# Side-chain replacements in a nanobody against a DUF7718 domain

The nanobody covered a surface of a bacterial DUF7718 domain-containing protein where beta strands lie beside a helix, mixing hydrophobic side chains with charged and polar ones.

Target sequence: MRTVEFRRLLDDENALRVRFGLESGQVVEFVVQLECIFENRWVAVIRYDTAHGFAHCDRLHPYEPTLKTRIETRNYNEALTVALNDLGTHWQDYRNRYERWLNQR

Starting nanobody: EVQLVESGGGLVQAGGSLRLSCAASGSISGISLMGWYRQAPGKQRVVVASILGGDTLEYSNSVKGRFTISRDNAKNTVYLQMNSLKPEDTAVYYCWLISDSSDSYWGQGTQVTVSS

The two are predicted to dock like this:
């Protein structure tokens, strides 16, 4: 298995953490995680991964249990590209949602 | 060591087409993931299209059906064919890639301006 891993800053307070494993050109596992700074620390906000043997999206919440949603694609190659596109496009909306939840306490 | 050079930007009227190219210079160990991002004036840099390996493609909803990402079989050049251009597509377009050894590279950007 060949592993590709990188962290990409979206701006000074927001980043994607990405790791994926390849076997014969096929993705066999991945993690794509949005991390945002709140109160001077990096906090995971939303994550796509293949833990538990299927692709899913974890909605992370500061005070409630994680909501896990299955991602239906033909293979993990497609799931990984969907995840990268979703978080690369909508990360500000996800950050803002998490921040509103933090402030409801 | 490795530089990405975008070309093909310019001024075009709405409804027109442009083809962007991104060529990698220098030694690169292969390309695992590549894409195009854009940054409109006053906005954040956002993904437009990506390609994993040679054949797994994804597009943002705003460009789906109008833009096509592709790569050269030698894996050192990526293209973005942009059709049915709209003024909303006006932005600096950046090429981005991740090598097989996990190195990340950005191009310097190429301006695309779509007039009404």
């Amino acid at each position: 298995m060949r592993t590709v891993e990188f962290r990409r800053l979206l701006d000074d307070e927001n980043a994607l953490r990405v790791r994926f494993g390849l076997e014969s050109g096929q993705v066999v596992e991945f993690v794509v995680q949005l991390e945002c700074i709140f109160e001077n620390r990096w906090v995971a906000v939303i994550r796509y991964d293949t833990a538990h043997g299927f692709a899913h999206c974890d909605r992370l919440h500061p005070y409630e249990p994680t909501l896990k949603t299955r991602i239906e694609t033909r293979n993990y190659n497609e799931a990984l590209t969907v995840a990268l596109n979703d978080l690369g496009t909508h990360w500000q909306d996800y950050r803002n949602r998490y921040e509103r939840w933090l402030n409801q306490r | 060591e490795v530089q990405l050079v975008e070309s093909g930007g310019g001024l075009v009227q709405a409804g027109g087409s442009l083809r962007l190219s991104c060529a990698a210079s220098g030694s690169i160990s292969g390309i695992s993931l590549m894409g195009w991002y854009r940054q409109a004036p006053g906005k954040q840099r956002v993904v437009v299209a990506s390609i994993l390996g040679g054949d797994t493609l994804e597009y943002s909803n705003s460009v789906k059906g109008r833009f096509t990402i592709s790569r050269d079989n030698a894996k050192n050049t990526v293209y973005l064919q942009m059709n049915s251009l709209k003024p909303e597509d006006t932005a600096v377009y950046y090429c981005w890639l991740i090598s097989d050894s996990s190195d990340s590279y950005w191009g310097q950007g190429t301006q695309v301006t779509v007039s009404s």

All structures and effects here came from computed predictions, and none was measured. Numbering runs sequentially along each chain and follows no antibody scheme. Every replacement was in the binder, and each design was built on and compared with the best design so far.

## 1. S32→F, L33→V and S50→T

In CDR1, S32 hydrogen-bonded to the target's R2, and L33 rested against its F6 and L84. S50 in CDR2 only grazed target T81. Predicted affinity fell, and the binder could not be placed reliably. Losing a hydroxyl at 32 or shortening the side chain at 33 may have mattered, but the effects could not be separated.

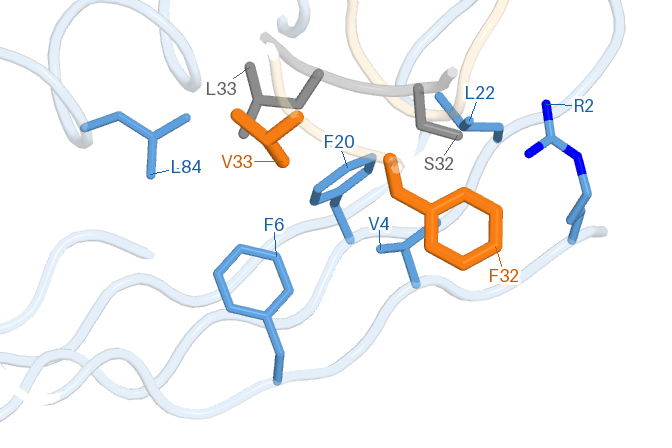
S32→F and L33→V near target R2, F6, F20 and L84, with old side chains gray, new ones orange and target residues blue. Only one of the repeated predictions is pictured each time, with dashes for its possible hydrogen bonds; only those that persist from model to model count as bonds in the text.

## 2. W96→L

The indole of W96 in CDR3 lay against target F6 and R8. The replacement was predicted to be harmful and left the binding position uncertain. Leucine is hydrophobic too, but probably could not substitute for a broad ring beside an aromatic residue and an arginine.

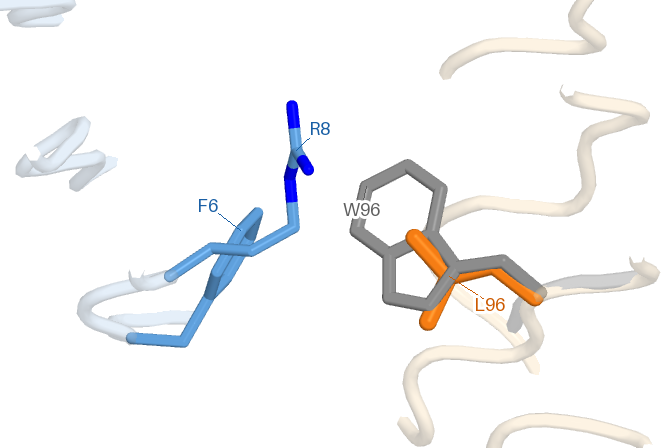
W96→L laid onto the earlier pose, beside target F6 and R8.

## 3. W96→M, I98→Y and D100→E

In CDR3, W96 contacted target F6 and R8, I98 touched F6, and D100 formed a salt bridge with R2. Predicted affinity decreased, with no dependable model of the complex. Glutamate kept the charge and tyrosine added bulk, but neither was tested alone. Removing the indole again was one plausible cause.

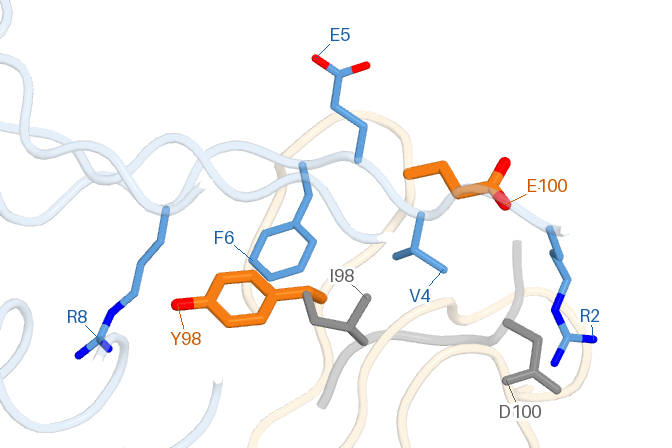
I98→Y and D100→E near target R2, V4, F6 and R8.

## 4. I98→L and D100→A

Binder I98 leaned on target F6, while D100 paired with target R2. Together these replacements were predicted to be harmful, and no clear pose emerged. Alanine cannot make a salt bridge and leucine branches differently from isoleucine, so either could have contributed.

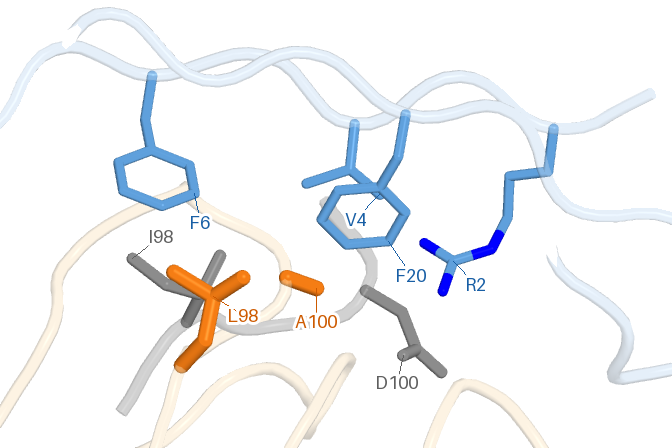
I98→L and D100→A near target R2, V4, F6 and F20.

## 5. D100→N

This replacement kept roughly the shape of D100 but removed the charge facing target R2. Predicted affinity fell, and the binder's placement became unreliable. That suggested the negative charge itself mattered, and offered a possible explanation for the alanine design too.

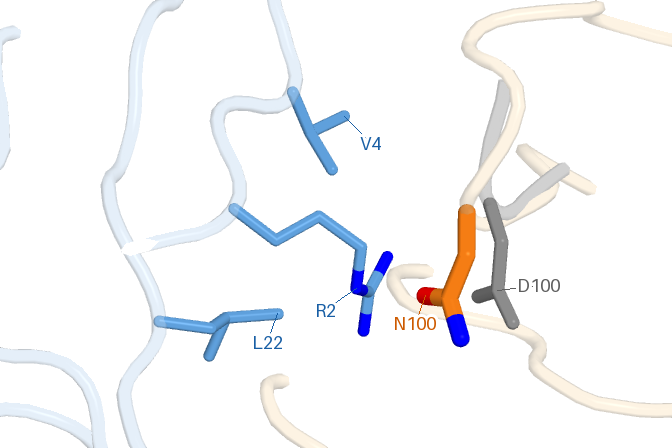
D100→N laid onto the earlier pose, near target R2, V4 and L22.

## 6. L52→Q

L52 in CDR2 sat between target F20 on a strand and N77, L80 and T81 on the helix. With glutamine, predicted affinity decreased and the pose was left in doubt. A flexible polar amide was probably a poor match for the hydrophobic surface of F20 and L80.

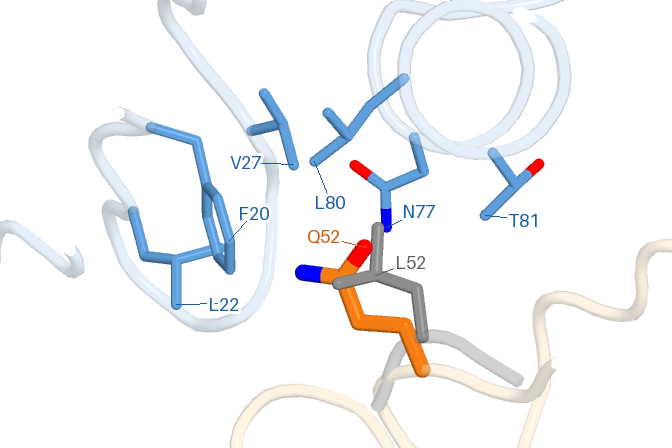
L52→Q laid onto the earlier pose, among target F20, L22, N77, L80 and T81.

## 7. L52→Y

The same leucine, touching target F20, N77, L80 and T81, became an aromatic residue. Predicted affinity increased, making this the best design so far.

Y52 reached target L22, G25 and V27 while still touching N77, and the binder shifted. Framework Q44 gained contact with target G88 and T89, and the backbone of binder R45 hydrogen-bonded to target R8. Meanwhile S32 lost its hydrogen bond to R2, Y37 lost its bond to R8, and L33 left F6. The ring probably found useful nonpolar surface, although the shift made it hard to credit any one contact.

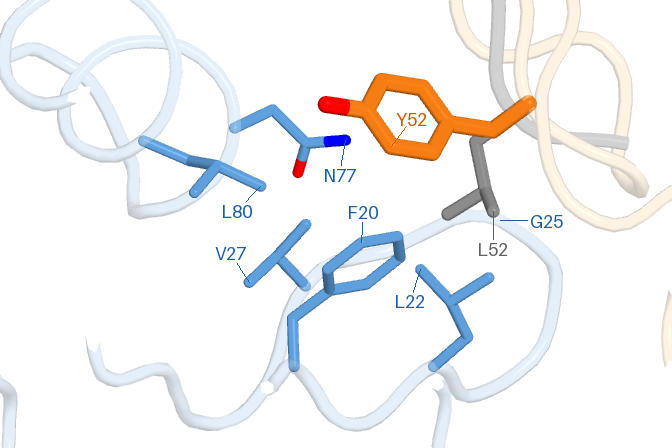
L52→Y near target F20, L22, G25, V27 and N77, with the old binder laid onto the new pose.

## 8. S32→I, L33→I and I98→V

With Y52 in place, binder S32 only brushed target R2, V4 and L22. L33 contacted F20, and I98 covered V4 and F6. Predicted affinity fell sharply, and no trustworthy pose remained. Reshaping 33 or shortening 98 could have loosened the hydrophobic fit, but no single replacement could be blamed.

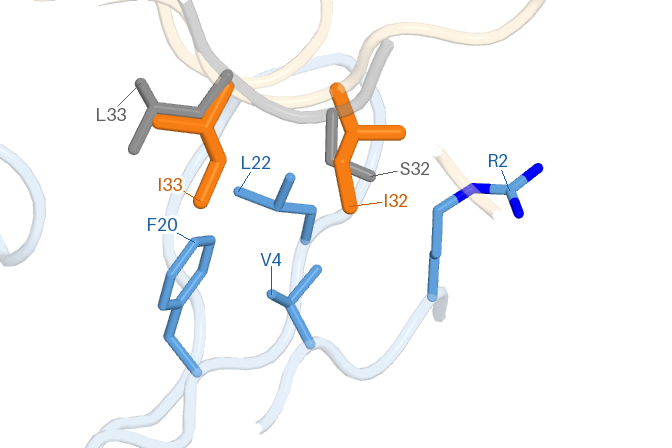
S32→I and L33→I laid onto the earlier pose, near target R2, V4, F20 and L22.

## 9. G30→S

G30 in CDR1 had no consistent contact with the target. Serine was predicted to be very harmful, leaving the complex poorly defined. The contacts did not explain this. Glycine allows unusual backbone angles, which the loop may have needed in this particular design.

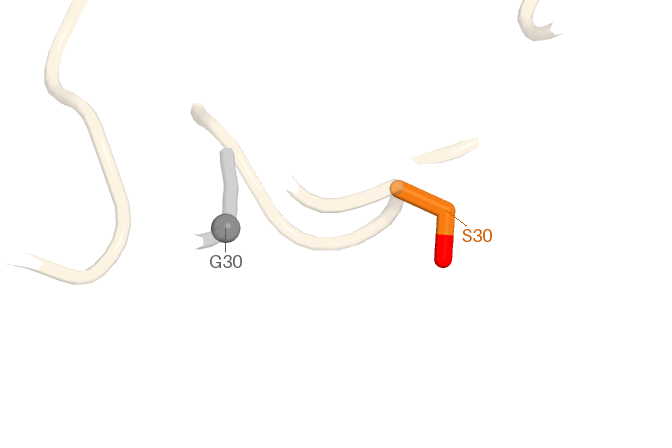
G30→S laid onto the earlier pose, with no target residue close enough to be drawn.

## 10. T56→P, E58→Y and D100→Y

In CDR2, T56 lay against target G25 and hydrogen-bonded to its backbone and to Q26. E58 formed a salt bridge with target R74 and touched N77 and the like-charged E78. D100 still paired with R2.

The result was a large decrease in predicted affinity, without a reliable pose. Any relief of repulsion from E78 was probably outweighed by removing the acidic partners of the arginines and the hydroxyl at 56.

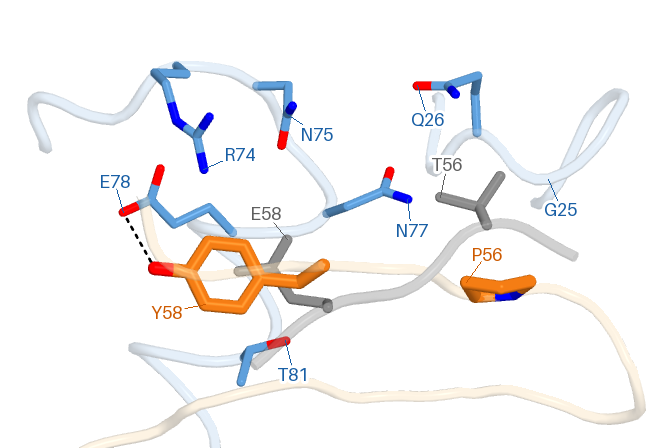
E58→Y and T56→P near target G25, Q26, R74, N77 and E78.

## 11. Y52→T and S102→G

Binder Y52 contacted target L22, G25, V27 and N77, and S102 in CDR3 hydrogen-bonded to the backbone of target E5. Predicted affinity fell steeply, and the binder had no settled position. Threonine has much less nonpolar reach than tyrosine or leucine, and glycine lacks a hydroxyl, so both sites may have suffered.

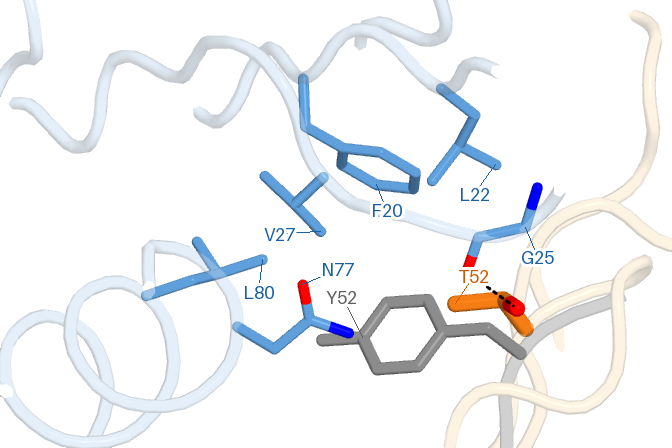
Y52→T near target F20, L22, G25, V27 and N77.

## 12. I98→L and D100→F

I98 sat against target V4 and F6, and D100 made its salt bridge to R2. The pair of replacements was predicted to be strongly harmful, with the pose again unresolved. Loss of the charge fitted the earlier asparagine result, leaving the effect of leucine unknown.

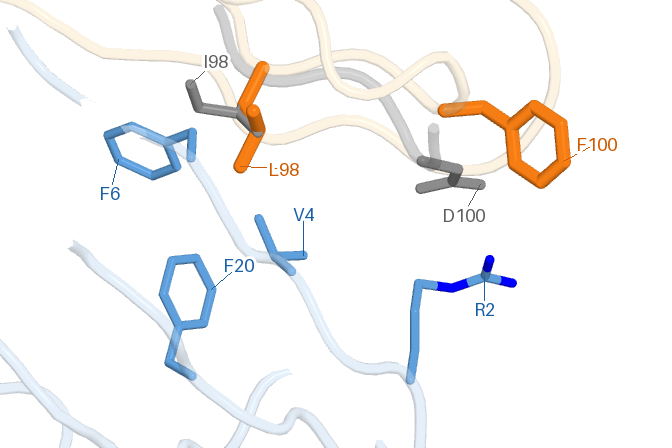
D100→F and I98→L laid onto the earlier pose, near target R2, V4, F6 and F20.

## 13. S32→T, L33→I and S102→D

Binder S32 lightly touched target R2, V4 and L22, L33 met F20, and S102 bonded to the E5 backbone. Predicted affinity decreased greatly, and the model gave no convincing placement. Aspartate cannot normally donate a side-chain hydrogen bond and would bring negative charge near E5. However, L33→I, shared with design 8, was also a suspect.

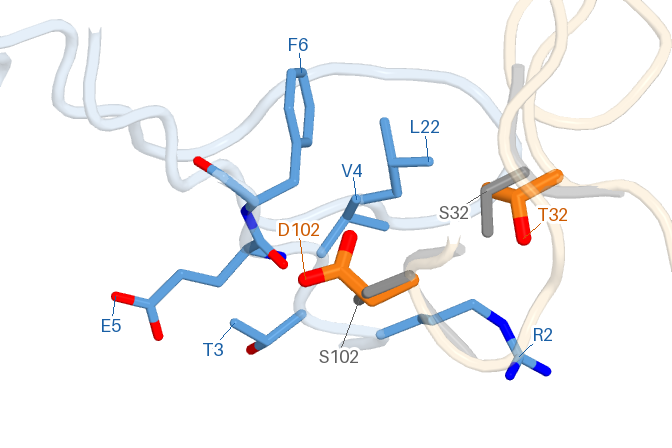
S102→D and S32→T laid onto the earlier pose, near target R2, V4, E5 and F6.

## 14. G30→S, Y52→L and G53→N

Neither G30 nor G53 in CDR2 touched the target consistently, while Y52 contacted target L22, G25, V27 and N77. Predicted affinity rose, and all three replacements were carried forward.

The binder shifted again. S30 hydrogen-bonded to target R2, L52 settled against F20 and L22, and N53 grazed R2, L22 and G25. The hydrogen bonds from S32 to R2 and from Y37 to R8 returned, as did the contact of L33 with F6. Binder Q44 left G88 and T89, and R45 lost its bond to R8.

G30→S alone had been predicted to be very harmful alongside Y52, so its effect seemed to depend on the surrounding residues and pose. The gain belonged to the combination.

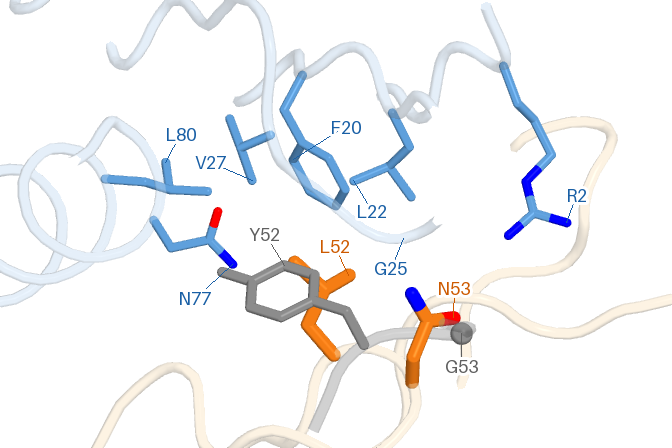
Y52→L and G53→N near target R2, F20, L22 and G25.

## 15. L33→I

Binder L33 now bridged target F6 and F20. Its isomer caused a large fall in predicted affinity, and the pose became unreliable. Branching next to the backbone probably fitted these rings poorly or disturbed the binder locally. This may also have contributed in designs 1, 8 and 13, all of which put a beta-branched residue here.

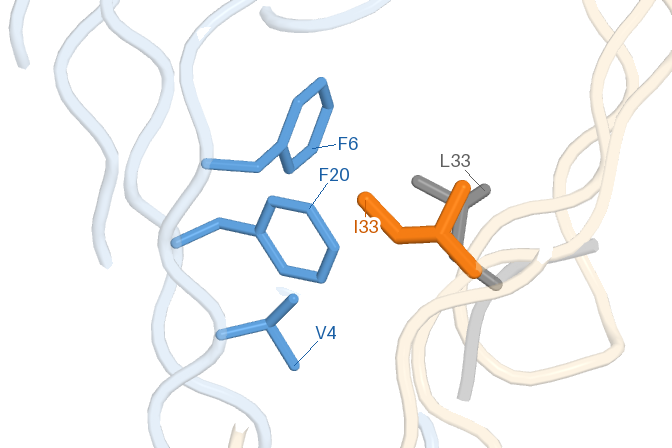
L33→I laid onto the earlier pose, beside target V4, F6 and F20.

## 16. S104→N

S104 in CDR3 made no lasting contact with the target. Asparagine was predicted to be harmless, with affinity about unchanged, and was not carried forward. N104 only skimmed target F6, consistent with a position at the rim of the interface.

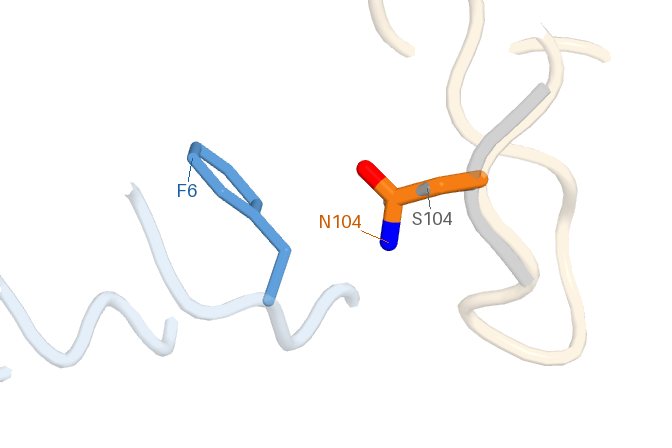
S104→N near target F6.

## 17. S32→I and T56→V

Binder S32 hydrogen-bonded to target R2, whereas T56 had no regular target contact in this pose. These replacements were predicted to be helpful and gave a new best design so far.

I32 nestled against target V4 and F20, V56 lightly touched T81, and L52 lost contact with L22. Covering more hydrophobic surface at 32 was a plausible source of the gain, though it was not isolated from T56→V. S32→I had also appeared in design 8, but in another pose and alongside L33→I and I98→V.

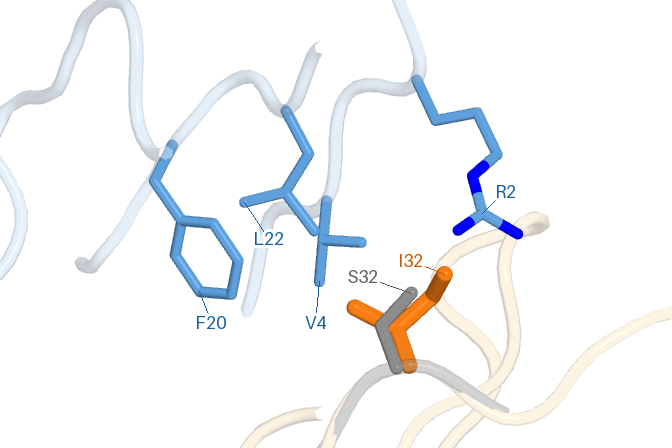
S32→I near target R2, V4, F20 and L22.

## 18. L52→P, D55→P and I98→L

Binder L52 rested on target F20, D55 in CDR2 grazed G25 and N77, and I98 contacted V4 and F6. Predicted affinity fell sharply, with no credible pose. The prolines may have distorted CDR2, and the fit at 98 may also have changed.

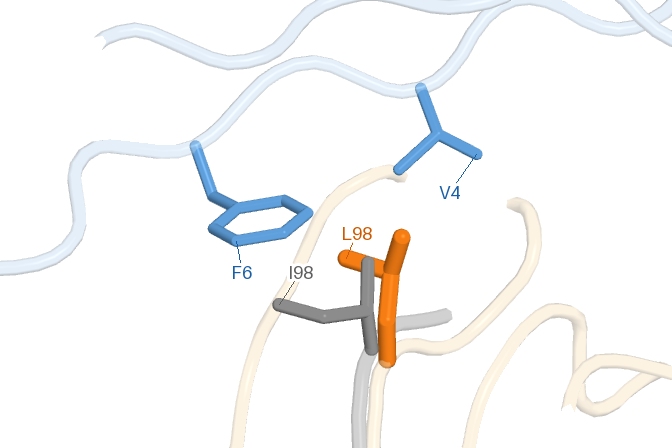
I98→L laid onto the earlier pose, beside target V4 and F6.

## The best design and what the target wants

Design 17 was the best overall, with a confidently modelled interface and much higher predicted affinity than the start. It carried G30→S, S32→I, G53→N and T56→V, with position 52 back at leucine.

Final sequence: EVQLVESGGGLVQAGGSLRLSCAASGSISSIILMGWYRQAPGKQRVVVASILNGDVLEYSNSVKGRFTISRDNAKNTVYLQMNSLKPEDTAVYYCWLISDSSDSYWGQGTQVTVSS

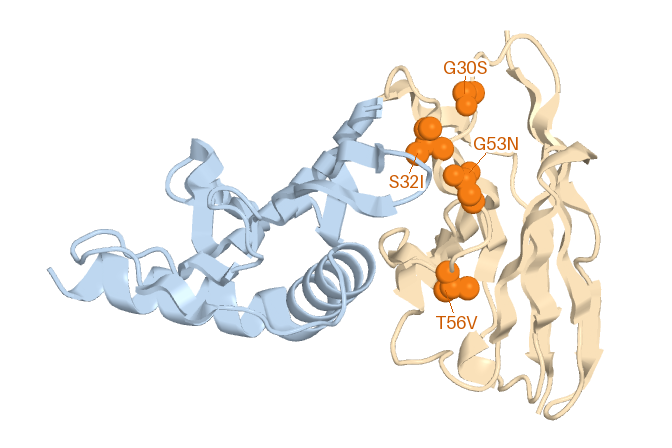
The final complex, with the target pale blue, the binder pale orange and side chains that differ from the start as orange spheres.

The predictions favored hydrophobic cover over the target's V4, F6 and F20, supplied by binder I32, L33, L52, W96 and I98. Single replacements supported leucine over isoleucine at 33 and tryptophan over leucine at 96. Position 52 suited leucine or, in a shifted pose, tyrosine. Isoleucine at 98 remained the safest choice, although it was never varied alone.

Around that core, the final model favored polar partners. Binder Y37 hydrogen-bonded to target R8 and E58 formed a salt bridge with it, while the S102 hydroxyl met the E5 backbone. On the target helix, binder L57 contacted L80 and L84 and made a backbone hydrogen bond to T81, and N61 bonded to T89. Aspartate at 100 was preferred in the earlier designs, though its salt bridge to R2 was not among the final contacts.

The predictions argued against beta branching at 33, smaller side chains at 96, glutamine at 52 and removing the charge at 100. Prolines in CDR2 also looked risky, but were tested only in combinations. As position 30 showed, a replacement's predicted effect could depend on the rest of the design.